The target is phospholipase A2 from turtles (Testudines): MKSLFAVTLLIACTLSEAQGSLLEFRKMINQATSKSALLSYYGYGCYCASDGRGEPKDATDWCCHAHHCCYKRLKSSGCSGSRQRYSYTYKDGNILCALGGWCEEQVCDCDKNTALCLERNLKTFNNRYVRYRDRKCTGFTPRC

The starting antibody Fv, numbered sequentially along each chain, is: VH: EVQLLESGGGLVQPGGSLRLSCAASGFTVISFLMNWVRQAPGKGLEWVSSISQGDGDTYYADSVKGRFTISRDNSKNTLYLQMNSLRAEDTAVYYCAGLNLDIPVDVWGQGTTVTVSS VL: DIQMTQSPSSLSASVGDRVTITCRSSQRIGILLNWYQQKPGKAPKLLIFVASTLYSGVPSRFRGSGSETDFTLTISGLQPEDSATYYCQQLWSNAHTFGGGTKVEIK

Predicted starting complex, target first:
Amino acid sequence: MKSLFAVTLLIACTLSEAQGSLLEFRKMINQATSKSALLSYYGYGCYCASDGRGEPKDATDWCCHAHHCCYKRLKSSGCSGSRQRYSYTYKDGNILCALGGWCEEQVCDCDKNTALCLERNLKTFNNRYVRYRDRKCTGFTPRC
Amino acid sequence: EVQLLESGGGLVQPGGSLRLSCAASGFTVISFLMNWVRQAPGKGLEWVSSISQGDGDTYYADSVKGRFTISRDNSKNTLYLQMNSLRAEDTAVYYCAGLNLDIPVDVWGQGTTVTVSS
Amino acid sequence: DIQMTQSPSSLSASVGDRVTITCRSSQRIGILLNWYQQKPGKAPKLLIFVASTLYSGVPSRFRGSGSETDFTLTISGLQPEDSATYYCQQLWSNAHTFGGGTKVEIK
Repeated sequence: MKSLFAVTLLIACTLSEAQGSLLEFRKMINQATSKSALLSYYGYGCYCASDGRGEPKDATDWCCHAHHCCYKRLKSSGCSGSRQRYSYTYKDGNILCALGGWCEEQVCDCDKNTALCLERNLKTFNNRYVRYRDRKCTGFTPRC
Repeated sequence: EVQLLESGGGLVQPGGSLRLSCAASGFTVISFLMNWVRQAPGKGLEWVSSISQGDGDTYYADSVKGRFTISRDNSKNTLYLQMNSLRAEDTAVYYCAGLNLDIPVDVWGQGTTVTVSS
Repeated sequence: DIQMTQSPSSLSASVGDRVTITCRSSQRIGILLNWYQQKPGKAPKLLIFVASTLYSGVPSRFRGSGSETDFTLTISGLQPEDSATYYCQQLWSNAHTFGGGTKVEIK
């Protein structure tokens, strides 16, 4: 698996619970941005498309970098971001993560913060970075 | 339930124009990737045009660029295809299709027939 | 535009058979490939989206696999109602091109 962001978007499993947060996150992105998670963000820039290297291309790409870092932090705390199911509600631009287990709430927060980050940066969303080539990802690789 | 209903097909002479309409119910056209797909008699499916969900960016097959225009009216929840400078090879059944991969939902109309002949 | 090559163009098989349809793209498309079933006189129906995910209401005998350039639709235990034409479609580029189709007939 390449990027945690990409893994979350791409997992196709034989069991719905094995898909974890993937279905919730895709829906959340769609609700927040009115864009398809798969058609607009899968493969966007350097951090939505791959394991992530080089300088993020723009603010949208930085949202994906932050999401990768969020899941990495939760993994070190014993939570599997891509496999954790959660519940949330979306109303009037607000995302409310349901109360639950610690991993449940933390993974929902990672996904919420990213969906809202993507929404805030829609004005600079650039179609040139959709399905971006890995070899064009150069420069400084930001740390978490 | 989601539904699409095409209208506006018919017989037209080469060089003529038609406007196809596609009324959507059960979902909003802005929330879906909306497509026109055609199928000539006895042939396969051919993608014609798309309008992206949200932004409304438009894309066209090379065979129709400059002649066809896709648009949507969000207040009427309707997709359109303006077809100008029609040619015999544009003869087909034209399907309206909506796709949201994230819900997911796939919805197709029953198609409307366009015949371009002398 | 991305060219999608399906094979075979047609096949004939018996009820209960396992059939395999392939779709090859002219460039890498990740997993952004859908499979559709179309019966004569009807609009296409989505079977599989994003290469391998079964669409709601589709029988589990349908299975999609593959990535990048080579994709497969498999029907395990062919049924009479599976007689149809099958199409792949890529969604990687903005020109969402279809394959040429594979007609499946029951012997």

All structures and outcomes here come from computed models of the binding interface, and none is measured.

## Design 1: VH D55Q + D102Y

VH D55, in CDR-H2, forms a salt bridge with target K35. VH D102, in CDR-H3, nestles against target R26, N30, S36 and A37, hydrogen bonding to S36 and the backbone of A37 and L38. In our computational screen, the pair is predicted to weaken binding greatly. No reliable binding mode emerges. Tyrosine probably cannot replace a compact carboxylate against the target backbone, but the lost charge at VH 55 may also contribute.

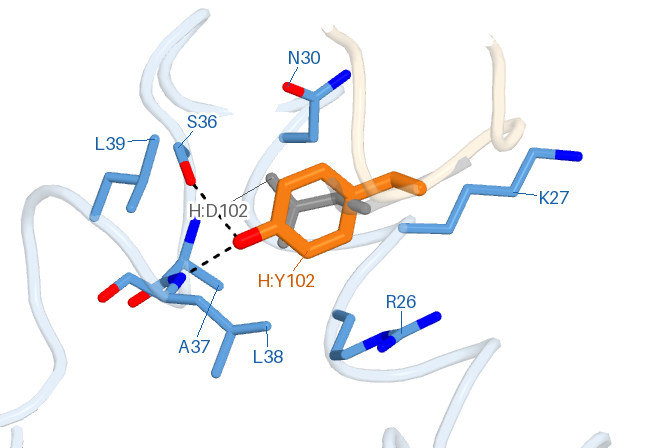
VH D102Y is shown with the old side chain gray, the new one orange, and target R26, K27, N30, S36, A37, L38 and L39 blue. Throughout, dashed lines are the polar contacts of just the one model drawn; the discussion ignores those that don't recur across predictions.

## Design 2: VH I103F

VH I103, in CDR-H3, makes no consistent target contact. With I103F in place, predicted binding is stronger, and this becomes the baseline. The ring lies against target K27 and N30, apparently reaching a helix that isoleucine misses. VH D102 also gains a hydrogen bond to target N30, and VH Q53 one to the backbone of target S34.

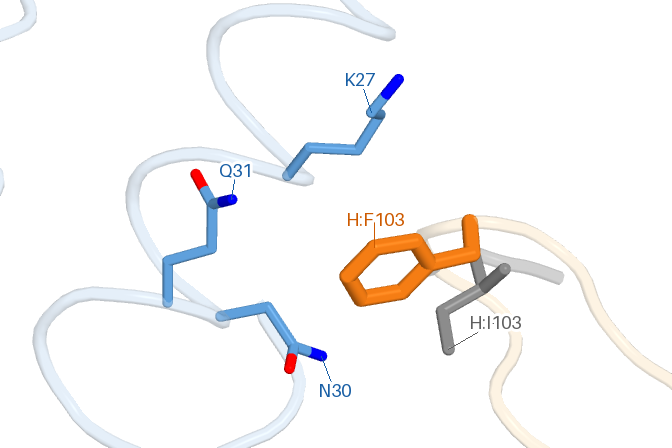
VH I103F is shown with target K27, N30 and Q31.

## Design 3: VH D57N + P104Q

VH D57, in CDR-H2, hydrogen bonds to target N127, while VH P104, in CDR-H3, has no stable contact. Swap in both mutations and the Fv ends up a stronger predicted binder, so both are kept. The Fv shifts: VH Q104 meets target L23, VH N57 only grazes target N127, and VH Q53 loses its bond to target S34. The new contact or a loop freed from proline could explain the gain, though neither mutation is tested alone.

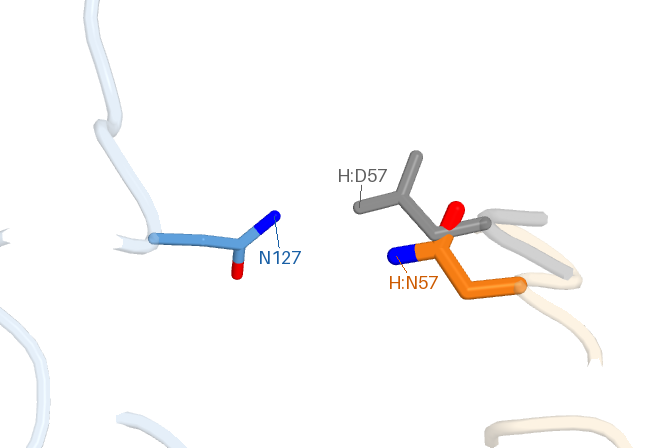
VH D57N is shown with target N127.

## Design 4: VH Q53N + VL L32W

In the baseline, VH Q53, in CDR-H2, hydrogen bonds to target N30 and rests on S36. VL L32, in CDR-L1, touches target L39. The pair is predicted to weaken binding sharply. The tryptophan spreads over target L38, L39, Y42 and R131, while VH N53 moves to target K35 and VH D102 loses its bond to target N30. The bulky ring may gain its contacts by pushing the Fv out of register, although the shorter VH side chain could share the blame.

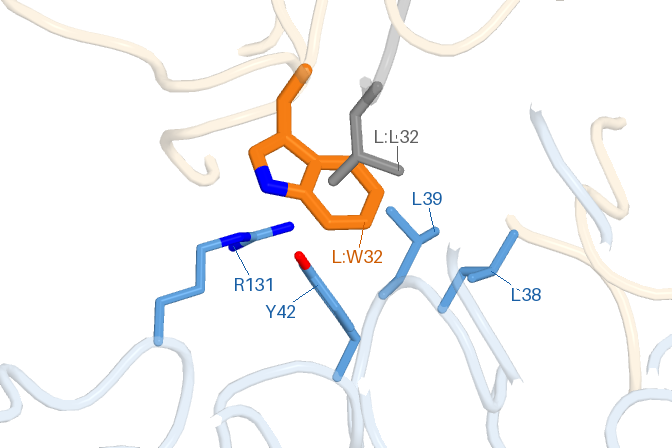
VL L32W is shown with target L38, L39, Y42 and R131.

## Design 5: VH D55W

This mutation replaces the aspartate paired with target K35. With D55W in place, modelled binding is far weaker than for the baseline. The Fv cannot be placed on the target with confidence. A large neutral ring is presumably a poor substitute for a negative charge beside lysine.

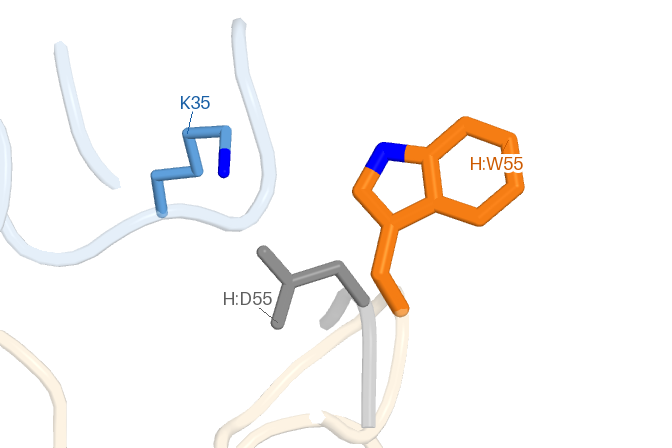
VH D55W is overlaid on the earlier design's pose, with target K35.

## Design 6: VH Q53L + VL Y55H

VH Q53 bonds to target N30 and touches S36, whereas VL Y55, in CDR-L2, has no lasting contact. Swap in this pair and the Fv ends up a stronger predicted binder, giving a new baseline. VH L53 keeps the contact with target S36 without the hydrogen bond, and VL H55 still has no steady partner. That bond therefore looks dispensable, but the contacts do not explain the gain.

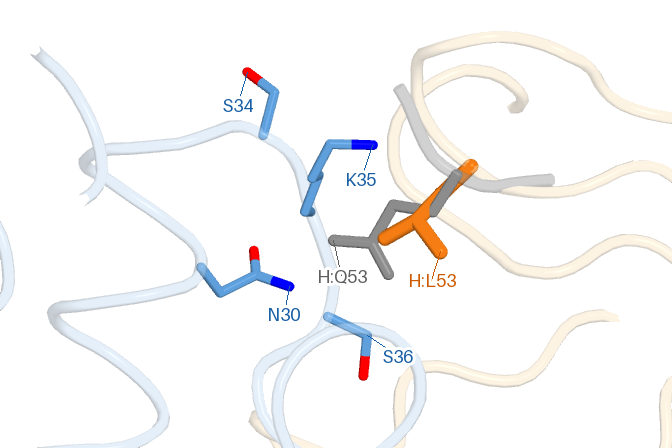
VH Q53L is shown with target N30, S34, K35 and S36.

## Design 7: VH F103I + VL T53S

VH F103 now covers target K27, N30 and Q31, and VL T53, in CDR-L2, hydrogen bonds to target Q19. In our screen, these mutations are predicted to weaken binding greatly. VH I103 makes no consistent contact, and VL S53 only brushes target Q19. As the Fv shifts, VH D102 lets go of target N30 and VL L91 loses its backbone bond to target R131. Given design 2, losing the ring is probably part of the cause.

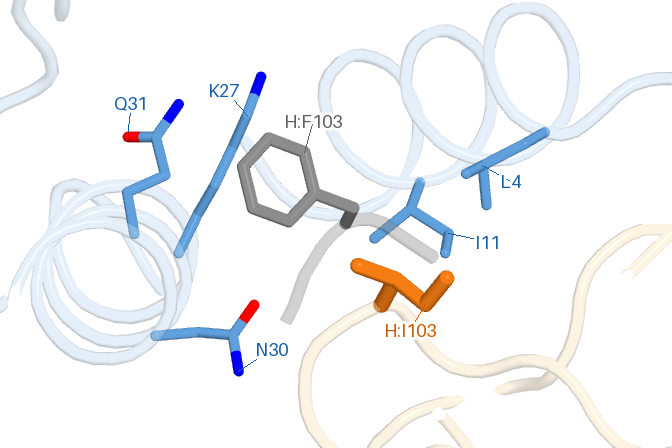
VH F103I is shown with target L4, I11, K27, N30 and Q31.

## Design 8: VH D55Q + F103N

VH D55 pairs with target K35, and VH F103 lies across target K27, N30 and Q31. With both replaced, predicted binding is much weaker than for the baseline. VH Q55 scarcely reaches target K35, while VH N103 touches target K27 and hydrogen bonds to N30. The bonds from VH D102 to target N30 and from VL L91 to target R131 disappear. A new polar contact seemingly cannot repay losing both charge and ring.

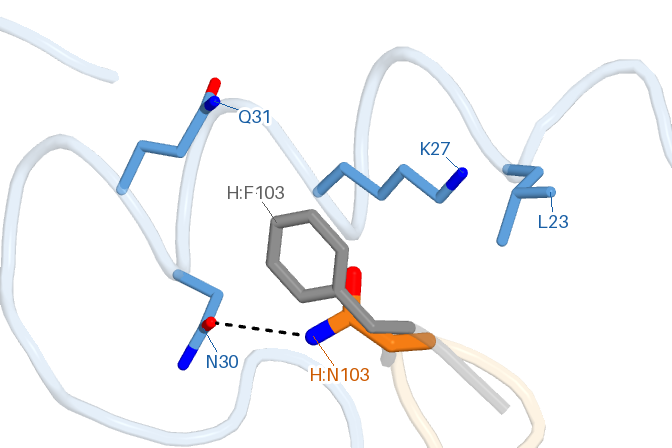
VH F103N is shown with target L23, K27, N30 and Q31.

## Design 9: VH L101T + VL S52L

VH L101, in CDR-H3, sits against target L38 and L39. VL S52, in CDR-L2, touches target T14 and hydrogen bonds to Q19. Make both swaps and the Fv ends up a far weaker predicted binder. In a shifted pose, VH T101 bonds to target N30 and, through its backbone, to S36, while VL L52 keeps only target T14. Giving up the hydrophobic leucine contacts is a plausible cost, as is the lost bond to target Q19.

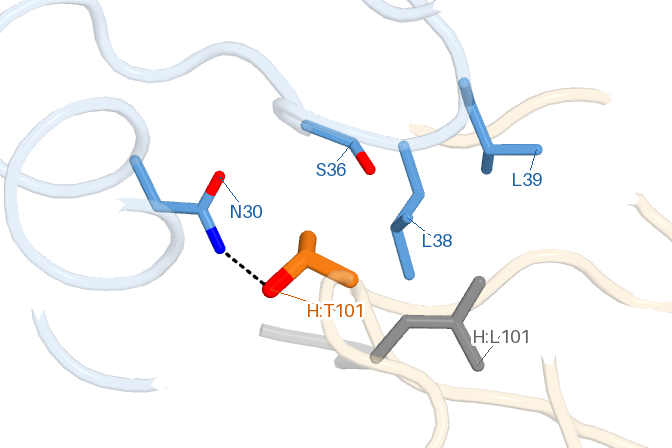
VH L101T is shown with target N30, S36, L38 and L39.

## Design 10: VH F103L

Only the ring over target K27, N30 and Q31 changes here. F103L is predicted to weaken binding severely. Leucine retains just target K27, the Fv moves, VH D102 loses target N30, and the VH D55 salt bridge breaks. Hydrophobicity alone appears insufficient: the broad, flat ring may hold neighbouring polar contacts in position.

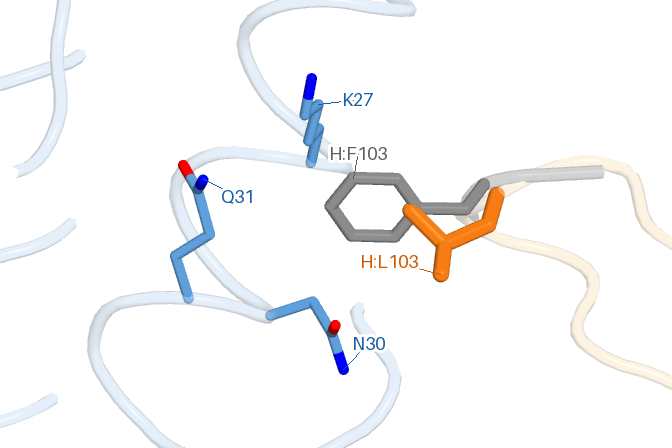
VH F103L is shown with target K27, N30 and Q31.

## Design 11: VH I30S + VL A95P

Neither VH I30, in CDR-H1, nor VL A95, in CDR-L3, consistently touches the target. With these mutations in place, computed binding is stronger, and both join the baseline. The new residues make no steady contact either, so contacts offer no explanation. Proline might stiffen its loop and serine might suit solvent exposure, but both ideas are speculation.

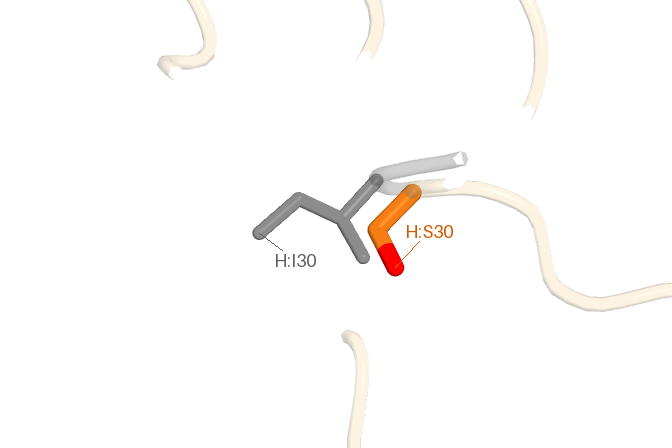
VH I30S is shown with no target residue close enough to draw.

## Design 12: VH L53F

VH L53 rests on target S36. Swap in L53F and the Fv ends up a weaker predicted binder. The ring adds a contact with target L39, but VH L101 moves from target L38 and L39 to N30 and S36, and the VH D55 salt bridge is lost. The larger residue seems to displace more useful interactions.

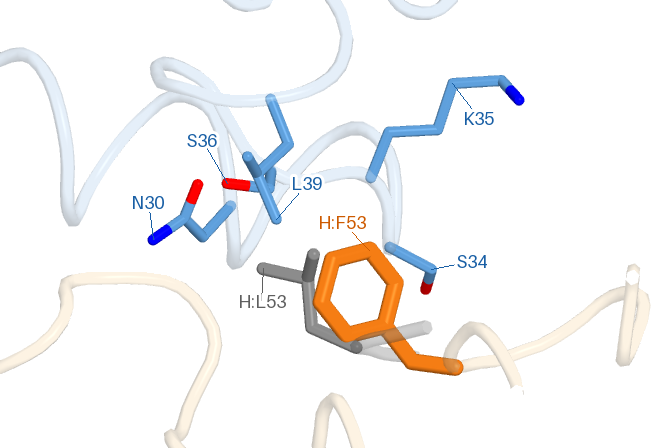
VH L53F is shown with target N30, S34, K35, S36 and L39.

## Design 13: VH N100F + F103I

VH N100, in CDR-H3, only skims target N30, while VH F103 spans target K27, N30 and Q31. In our screen, the pair is predicted to weaken binding greatly. VH F100 now lies against target N30, VH I103 reaches only target K27, and VH D102 loses its hold on target N30. A ring elsewhere in the loop apparently cannot stand in for the one at VH 103.

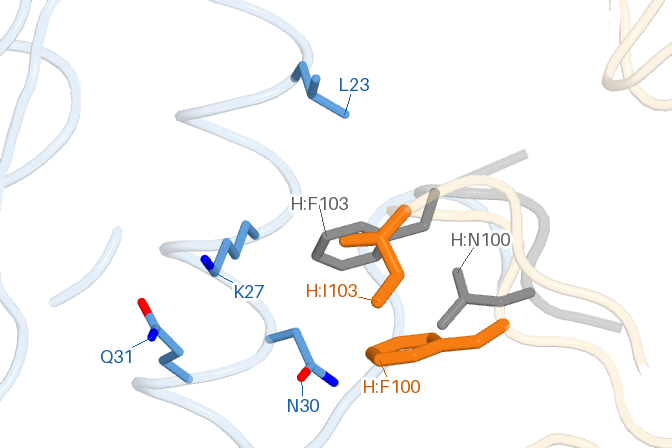
VH N100F + F103I is shown with target L23, K27, N30 and Q31.

## Design 14: VL L91F

VL L91, in CDR-L3, hydrogen bonds through its backbone to target R131. With L91F in place, predicted binding is about the same, and the baseline keeps leucine. The bond persists, probably because a backbone contact depends little on this side chain.

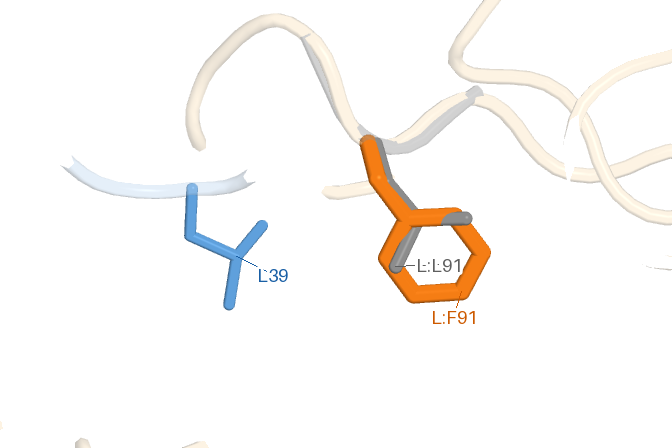
VL L91F is shown with target L39, the old binder overlaid on the new pose.

## Design 15: VH F103L + VL I31V

VH F103 covers target K27, N30 and Q31. VL I31, in CDR-L1, leans on target Y42 and bonds to it through its own backbone. Swap in both mutations and the Fv ends up a much weaker predicted binder. VL V31 touches target L10 and Y42 without that bond, VH L103 keeps only target K27, and VH D102 loses its bond to target N30. Design 10 suggests F103L alone could account for the drop.

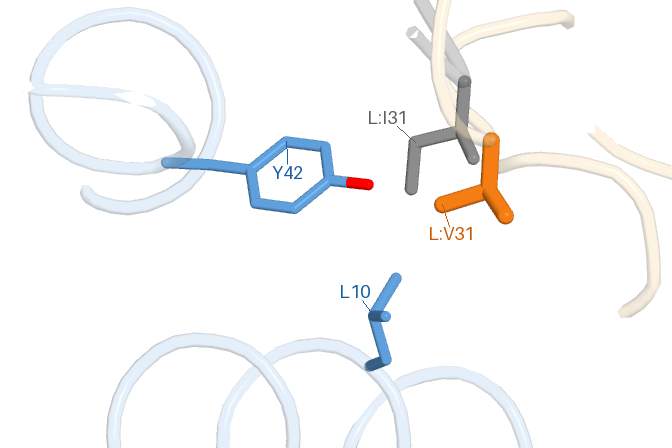
VL I31V is shown with target L10 and Y42.

## What the predictions favor

Design 11 is the best overall, with predicted binding far stronger than at the start. It carries VH I30S + Q53L + D57N + I103F + P104Q and VL Y55H + A95P.

Its sequence is: VH: EVQLLESGGGLVQPGGSLRLSCAASGFTVSSFLMNWVRQAPGKGLEWVSSISLGDGNTYYADSVKGRFTISRDNSKNTLYLQMNSLRAEDTAVYYCAGLNLDFQVDVWGQGTTVTVSS VL: DIQMTQSPSSLSASVGDRVTITCRSSQRIGILLNWYQQKPGKAPKLLIFVASTLHSGVPSRFRGSGSETDFTLTISGLQPEDSATYYCQQLWSNPHTFGGGTKVEIK

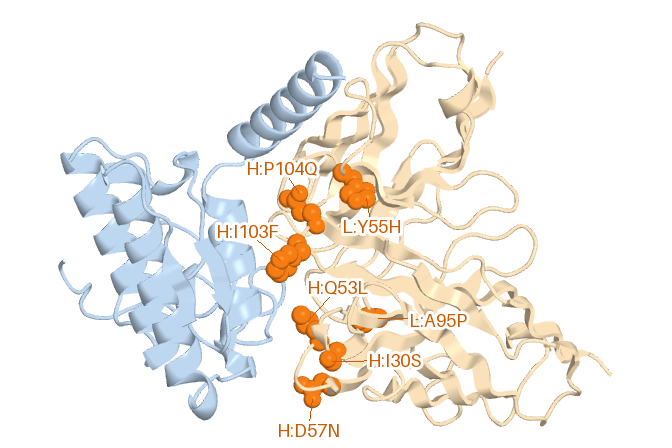
The final complex is shown with the target pale blue, the binder pale orange, and side chains that differ from the start as orange spheres.

The predictions favor an interface centred on CDR-H3. The clearest preference is phenylalanine at VH 103, against the target helix at K27, N30 and Q31. Beside it, the models favor aspartate at VH 102, bonding to target N30 and the S36–L38 loop, and a hydrophobic residue at VH 101 for target L38 and L39, though both positions are changed only in paired mutations. In CDR-H2, they favor a negative charge at VH 55 for target K35, and leucine over phenylalanine at VH 53.

Around this core, VH Q104 meets target L23, while VL I31, L32, L91 and W92 engage target Y42 and R131 through packing and backbone hydrogen bonds. The models argue against smaller residues at VH 103, neutral ones at VH 55, and added bulk that gains contacts while dislodging the core. A useful warning sign is losing the hydrogen bond from VH D102 to target N30, which repeatedly accompanies much weaker predicted binding.